The surface this binder covers is made largely of loops, with a few strands and short stretches of helix among them. It mixes exposed hydrophobic side chains with polar groups and glycine-containing turns whose backbone is open to hydrogen bonding. It belongs to a phospholipase from Pseudomonadota, possibly one domain of a larger protein, and the partner is a 63-residue minibinder with two main helices.

Target sequence: MNATIVFSELQQEPHSGLQFRIGRGAEAPLARVLLLHGVGGNEDNLASLARHLPAGVEVLLLRAPLPLGAQGFAWFQVSFTANGPVIRAEQAEDSRLRLLRLLDALPPLPTVIAGFSQGGILSASVGLSAPEKVAGFGLLSGRILPELESHIAPVEALRSLSAFVGHGRRDDKLPAKWAELAEAWLQRLGVSHQTRFYEMGHEIIGEEVADFIQWLRPTLNLGLD

Starting binder sequence: QLNFSDLFNFKNQEEFFKIVYKEAKKAFEEYFKKHGKKMNDEDEKEFQKLFEEMFKEAWPLFF

Predicted starting complex, target first:
Amino acid sequence: MNATIVFSELQQEPHSGLQFRIGRGAEAPLARVLLLHGVGGNEDNLASLARHLPAGVEVLLLRAPLPLGAQGFAWFQVSFTANGPVIRAEQAEDSRLRLLRLLDALPPLPTVIAGFSQGGILSASVGLSAPEKVAGFGLLSGRILPELESHIAPVEALRSLSAFVGHGRRDDKLPAKWAELAEAWLQRLGVSHQTRFYEMGHEIIGEEVADFIQWLRPTLNLGLD
Amino acid sequence: QLNFSDLFNFKNQEEFFKIVYKEAKKAFEEYFKKHGKKMNDEDEKEFQKLFEEMFKEAWPLFF
């Protein structure tokens, strides 16, 4: 149990340019989890979730690369065009590529990438585009970007990948239909997954954390408790 | 019981709206400049109305 995990000061990985805090238990890690915050958040938003992760898991709390407001960060922003609002797809792509470079720079370990909202979106983008780099991804109150389609790995490469999809039925920021669409896409791609809906809004609750950990253990080939 | 409802926490939605409005207005002003025009008060009011309508549609895209 990582209940007493202590995180480093913020540091930067030079090839990706991404900043993060890292935490370990007393012994060498058996696996790794990257945690990605949502739009307007920061690296510390998911620190409480990290304390519930299994023993032997090294945790990286990532900071998104784009400043947003006085104290927050984002993985991508939205542009208003003549044809209506669109995500800034080039920023989402840059964030995806930065995450891939980060993964390449880290010592080899079985790895899950997971996040909330935009952080979940980027976690899915990494997992689906580079299944050789992670064992699975967590899409917590997020969606799979249509813009990712051209970067999705061949179906054969996706067979090793596992996904956890968790979403609130009353989510008024990102309606639950986006989790349904994500599940449908994962089914078409043949990706092993669990999809769960909770009586909550745009948030994470304890029941979801417990389910995520139940999925995480076999995904990282960790023992039960 | 663990609850992460504060994960998306601007002090209020107004702060988030201000950031988005500022960037959208900048883009609209650059459009006027490229066509050799200058925004007047009526253009400003029209932009504000258009932005409010577009912002409602854009809301899920931010998350």

Nothing here is measured: every structure and every effect on binding comes from a structure prediction model. All substitutions are in the binder, and each variant is built on the running best and compared with it. The first running best is the starting design, which the model cannot place on the target with confidence.

The first variant changes Phe62 to Asp, near the end of the second helix. Predicted affinity falls. A large aromatic side chain gives way to a small charged one, which would be costly to bury, but neither design has a reliable pose, so no particular contact can be blamed. Phe62 stays.

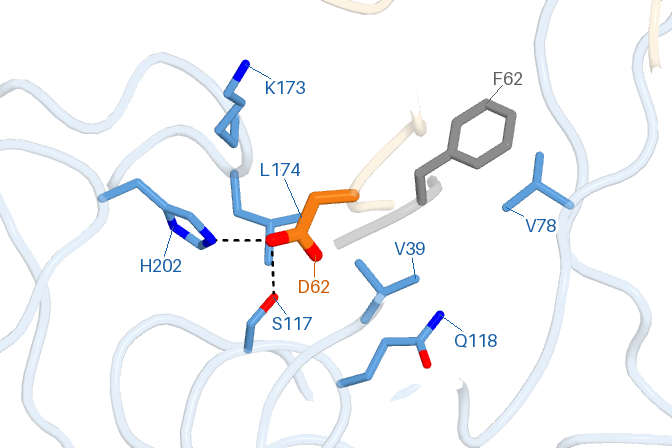
Phe62 to Asp near target Val39, Val78, Gln118 and Lys173, with the old side chain in gray, the new one in orange and target residues in blue. Each close-up shows one of several predicted models, with close polar atoms joined by dashes; the text goes by what most predictions agree on, which may be fewer bonds.

Changing Leu7 to Tyr, in the N-terminal loop, leaves predicted affinity about the same. Tyrosine offers a broader surface and a hydroxyl group, yet the binder's placement remains uncertain and there are no dependable contacts to compare. The starting design remains the running best.

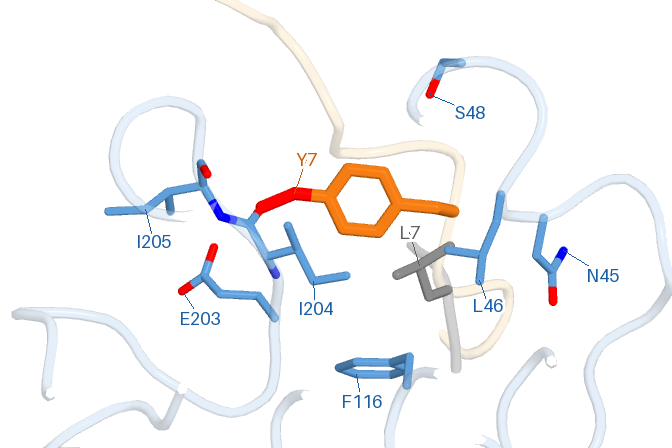
Leu7 to Tyr, with target Phe116, Glu203 and Ile204.

With Met54 to Gln, in the second helix, predicted affinity rises. The binder now settles into a defined pose. Gln54 lies against the target's Phe80, Gly84 and Pro85, and its side chain forms a hydrogen bond with the backbone of target Thr81. Glutamine has roughly the reach of methionine but ends in an amide, so it can cover nonpolar surface with its stem while pairing with backbone at its tip. That combination plausibly fixes the helix against this loop. This variant becomes the running best.

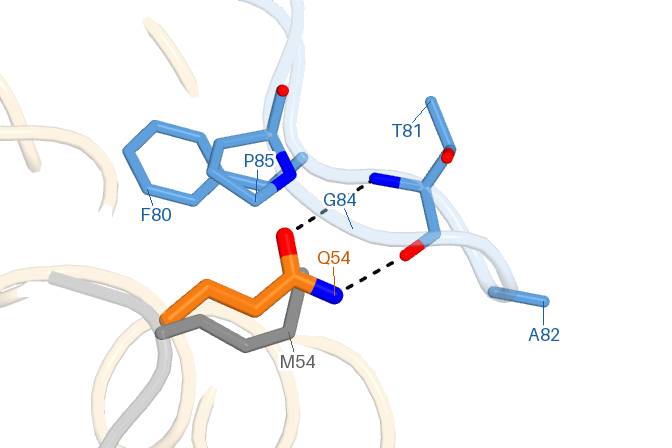
Met54 to Gln beside target Phe80, Thr81, Gly84 and Pro85.

The next variant combines Gln54 to Leu, Glu57 to Lys and Leu61 to Ala, and the model finds it far less likely to bind. The defined pose is lost. All three positions lie along one face of the second helix, where Glu57 rests on target Pro85 and Leu61 covers target Val78, Pro85, Val86 and Ile87. Leucine cannot make the hydrogen bond of Gln54, lysine reverses a charge, and alanine gives up most of a hydrophobic side chain. Any of these could contribute, and none is kept.

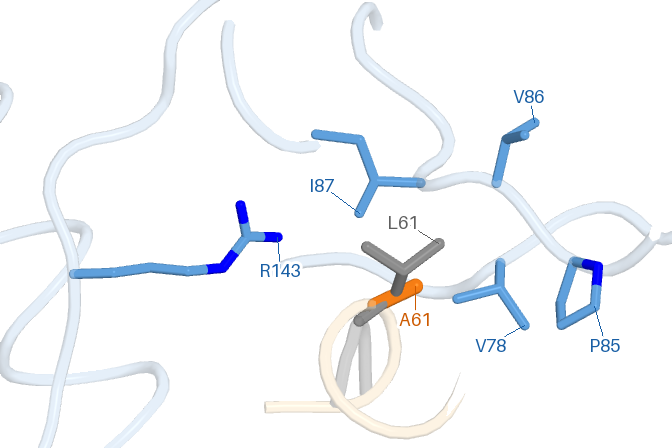
Leu61 to Ala, with target Val78, Pro85, Val86 and Ile87.

Asn12 to Ser, just before the first helix, lowers predicted affinity. Neither side chain has a lasting contact with the target, and binder Leu2 even gains one with target Val209. The contacts do not explain the decline, and Asn12 is retained.

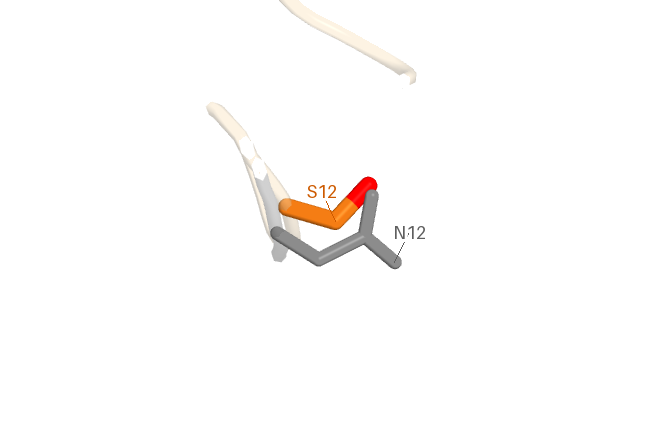
Asn12 to Ser, with no target residue close enough to be drawn.

When the first helix receives Ile19 to Phe, predicted affinity falls. Both side chains lie against target Leu68, so the ring finds no new partner. Elsewhere the binder picks up contacts with target Val209, Phe80 and Pro175, but its Gln54 loses Phe80, Gly84 and the hydrogen bond to Thr81. The bulkier residue may nudge the helices enough to trade a specific interaction for looser ones. Ile19 stays.

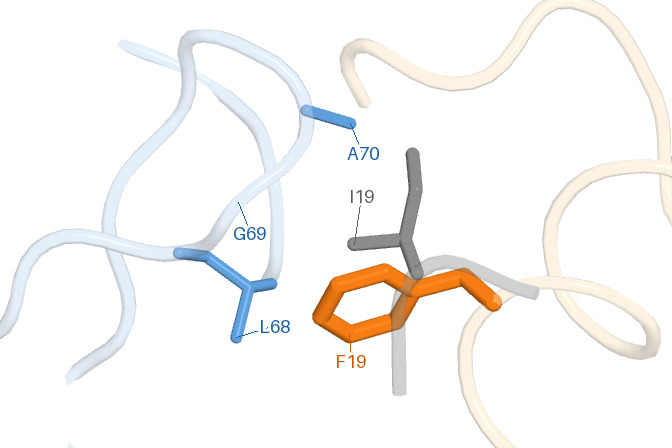
Ile19 to Phe beside target Leu68, Gly69 and Ala70.

Phe16 to His, also in the first helix, makes the binder less likely to bind, by the model. Phe16 only grazes target Val39, whereas histidine sits against target Gly40 and Gly41 and hydrogen bonds to the Gly41 backbone. However, the pose shifts. Binder Phe4 leaves target Ser48 and Leu49 for Gly206, and binder Leu2 loses its backbone hydrogen bond with Gly206. The new local bond apparently fails to repay the rearrangement, and the substitution is dropped.

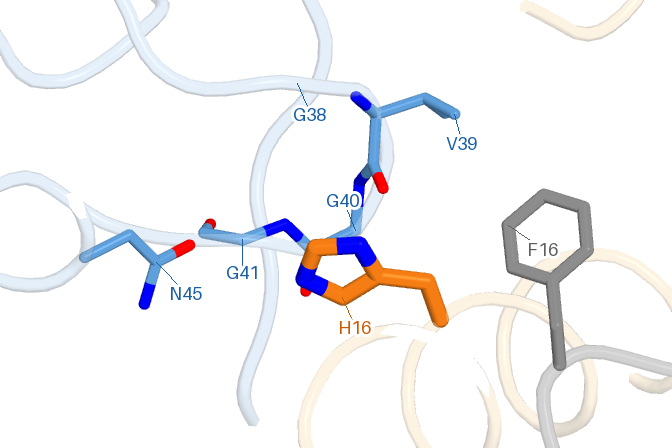
Phe16 to His near target Val39, Gly40 and Gly41, with the old binder laid onto the new pose.

Ile19 to Tyr brings a large fall in predicted affinity. Where isoleucine rests on target Leu68, tyrosine leaves the model unsure how the binder sits at all. Together with the phenylalanine result, this suggests that an aromatic ring fits poorly here, and that a hydroxyl adds further bulk or a polar group with no partner. The running best is unchanged.

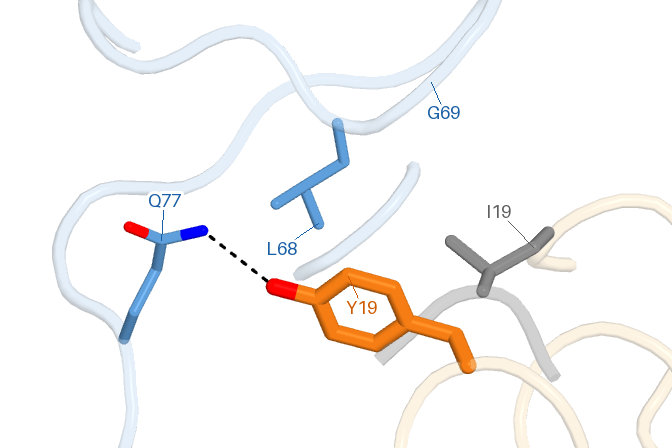
Ile19 to Tyr, with target Leu68, Gly69 and Gln77.

At the binder's C-terminus, Phe63 to Leu reduces predicted affinity. Phe63 sits among the target's Val39, Lys173 and His202, while its backbone hydrogen bonds to Ser117 and Gln118. Leucine keeps those bonds and still meets Lys173 and His202, but no longer reaches Val39. Binder Pro60 gains a backbone hydrogen bond to target Arg143, while binder Trp59 loses its bond to target Asp172, and binder Phe8 and Glu57 lose contacts too. The ring seems to fill this pocket in a way that also steadies its neighbors, and it stays.

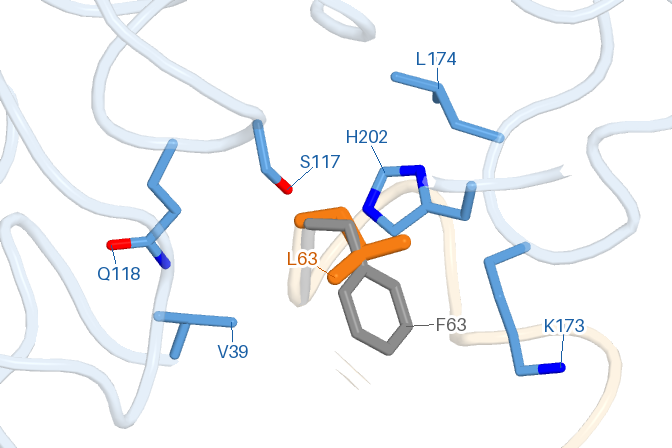
Phe63 to Leu among target Val39, Ser117, Gln118, Lys173 and His202.

Phe8 to Tyr, Gln54 to Asn and Phe63 to Met come together, and predicted affinity falls steeply. No reliable pose survives. Phe8, which lies against target Lys173, acquires a hydroxyl, and the ring at position 63 becomes a flexible chain. Asparagine keeps the amide at position 54 but is one carbon shorter, perhaps too short to reach target Thr81. The effects cannot be separated, and all three are discarded.

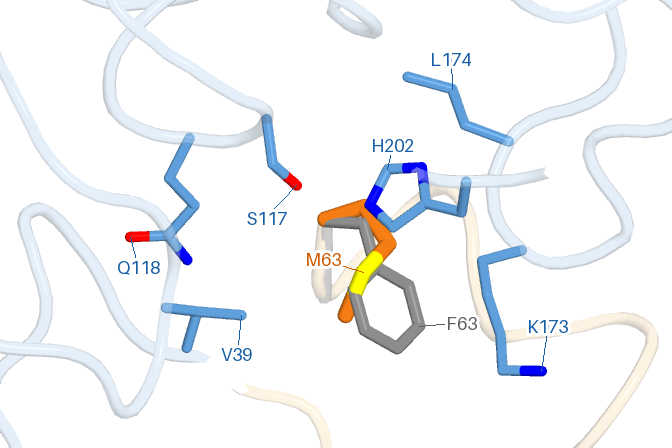
Phe63 to Met, with target Val39, Lys173, Leu174 and His202.

A variant carrying Asn3 to Met, Gln54 to Lys and Ala58 to His is much less likely to bind, according to the model. Again the placement becomes uncertain. Asn3 only skims target residues 203 to 205, but Gln54 and Ala58 both press against target Phe80 and Pro85. A charge and a bulky ring could each disturb that close fit, although this variant isolates neither. It is set aside.

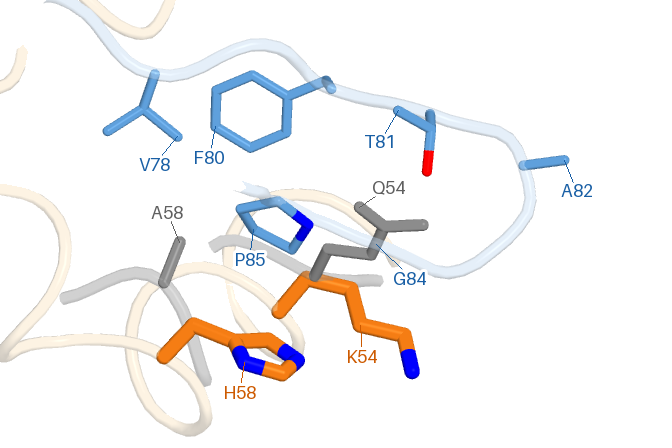
Gln54 to Lys and Ala58 to His, facing target Phe80, Thr81, Gly84 and Pro85.

After Val20 to Gln, in the first helix, predicted affinity rises. Valine has no persistent contact with the target, while the longer glutamine just reaches target Val39 and Leu68. Binder Phe8 gains a contact with target His202, and binder Leu2 gives up its backbone bond to target Gly206. These small changes only partly explain the gain, which may reflect a better seating of the helix. This is the new running best.

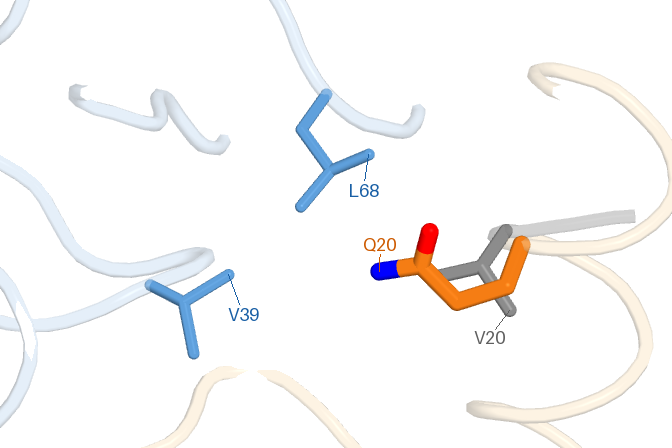
Val20 to Gln near target Val39 and Leu68.

Ile19 to Phe is tried on this new background, and predicted affinity falls. Either side chain covers target Leu68 and Gly69. Binder Phe10 now touches Leu68 and Leu2 regains its bond to target Gly206, but binder Phe8, Glu23 and Leu50 lose target His202, Leu68 and Phe80, respectively. As before, the ring appears to unsettle other contacts without adding a partner of its own, so isoleucine remains.

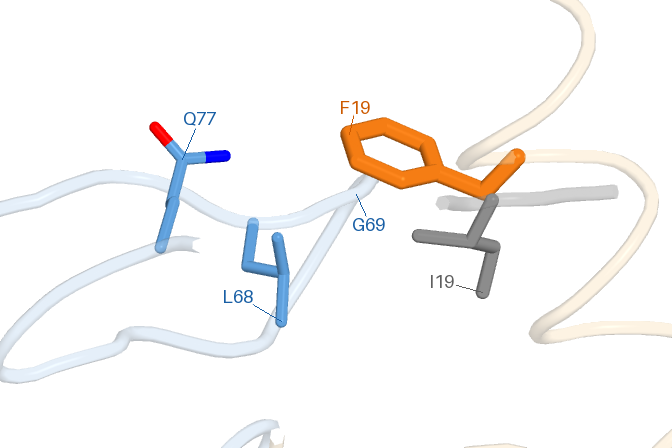
Ile19 to Phe in the Gln20 background, with target Leu68, Gly69 and Gln77.

Combining Gln1 to Glu, Ile19 to Phe and Lys37 to Arg yields a design the model rates less likely to bind. Position 1 only brushes the target near Gly206, and position 37 makes no stable contact in either form. Phe19 covers the same target residues as isoleucine, while binder Phe8 and Glu23 again lose their partners and Ala24 leaves target Phe80. The pattern resembles that of Phe19 alone, though the other substitutions may contribute. None is carried forward.

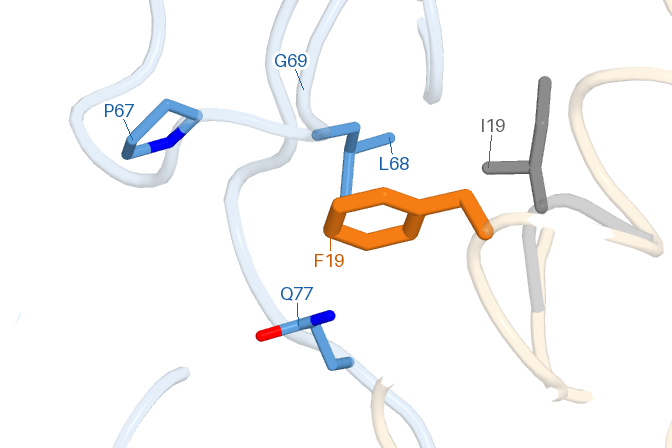
Ile19 to Phe beside target Pro67, Leu68, Gly69 and Gln77.

With Asp6 to Asn, Gln13 to Glu and Phe55 to Trp, predicted affinity rises. Asp6 has no regular partner, whereas Asn6 hydrogen bonds through its backbone to target Asn45. Position 13 stays clear of the target, and Trp55 lacks even the faint contact that Phe55 makes with target Phe80. Removing a charge may let the N-terminal loop lie closer, or the other changes may stabilize the binder itself. The credit belongs to the set, which becomes the running best.

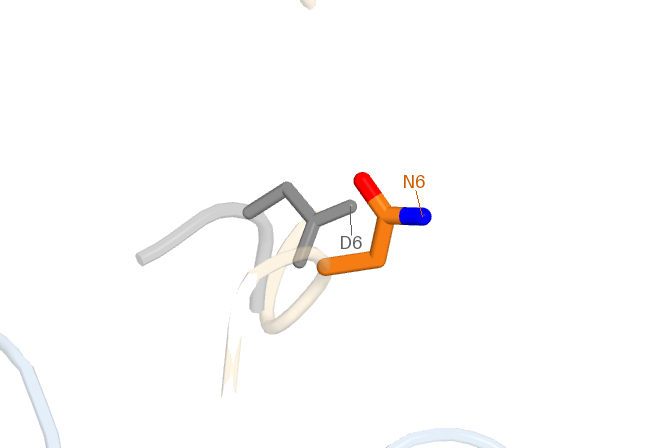
Asp6 to Asn, with no target residue near enough to be drawn.

Predicted affinity falls sharply with Phe51 to Trp, Ala58 to Leu and Phe63 to Leu. Trp51 keeps the contact with target Phe80, but Leu58 loses it and retains only Pro85. Leu63 touches target Leu174 while giving up Val39 and the hydrogen bond to Ser117. Binder Glu13 gains a salt bridge with target Lys173, yet binder Asn9 loses its bonds to target Gly40 and Gln71. Leu63 is already unfavorable alone, and the two enlarged side chains may add crowding. The running best stands.

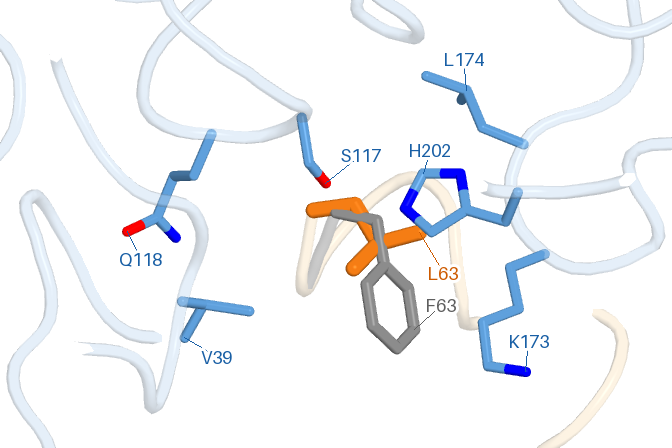
Phe63 to Leu, with target Val39, Ser117, Lys173, Leu174 and His202.

Asn3 to Gln, Phe8 to Tyr and Phe63 to Ile together leave the binder far less likely to bind, by the model. The backbone bond from Asn3 to target Ser48 fades to a slight touch. Tyr8 gains a hydrogen bond to target His202 but loses Lys173. Ile63 keeps its backbone bonds and meets target Leu174, but misses Val39, and binder Trp59 again loses target Asp172. This echoes the Leu63 result without proving that position 63 is responsible. The variant is not kept.

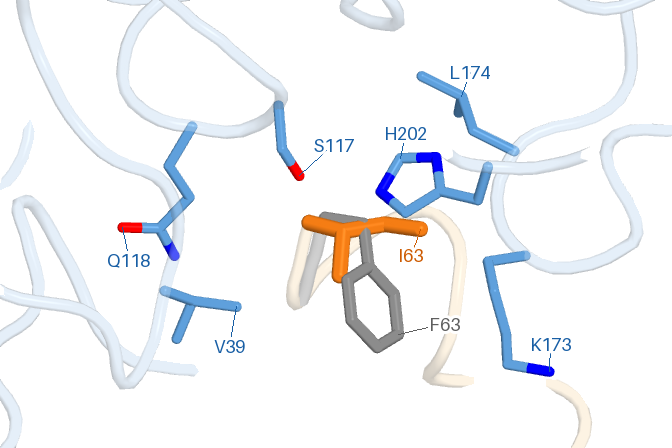
Phe63 to Ile among target Val39, Gln118, Lys173, Leu174 and His202.

The best design overall therefore carries Asp6 to Asn, Gln13 to Glu, Val20 to Gln, Met54 to Gln and Phe55 to Trp. Its predicted affinity is far above that of the starting design, and the model is confident of its interface, in which binder Gln20 hydrogen bonds to target Gln77.

Final binder sequence: QLNFSNLFNFKNEEEFFKIQYKEAKKAFEEYFKKHGKKMNDEDEKEFQKLFEEQWKEAWPLFF

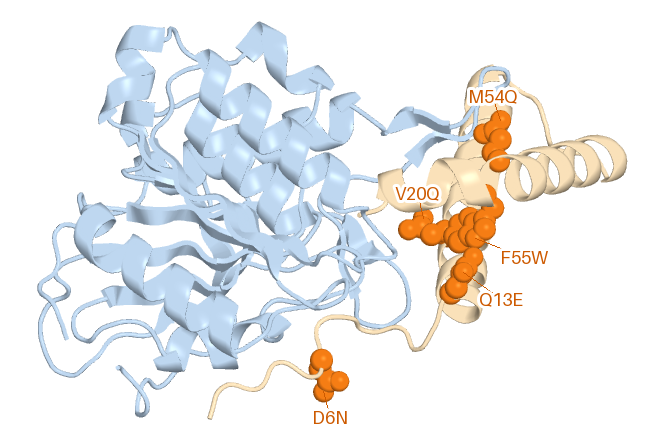
The final complex, with the target in pale blue, the binder in pale orange and the side chains that differ from the start as orange spheres.

The predictions favor a binder that holds three parts of this target. Around target Val78, Phe80 and Pro85, they favor hydrophobic side chains at binder positions 50, 51, 61 and 62, a small residue at 58, and glutamine at 54 to reach the Thr81 backbone. In the pocket between target Val39, Lys173 and His202, they favor a terminal phenylalanine at 63, with its backbone bonded to Ser117 and Gln118 and with binder Phe8 and Trp59 alongside. From target Asn45 across to Val209, the binder's N-terminal loop supplies hydrophobic Leu2, Phe4 and Leu7, along with backbone hydrogen bonds from Asn3 and Asn6. Several of these preferences rest only on modelled contacts or combined substitutions.

In the first helix, the model prefers phenylalanine to histidine at 16, compact isoleucine at 19 and glutamine at 20. The predictions argue against aromatic rings at 19, aliphatic replacements at 63 and aspartate at 62, and every combination that replaces Gln54 fares poorly. They also caution against trusting a new hydrogen bond or salt bridge when established contacts elsewhere are lost along with it.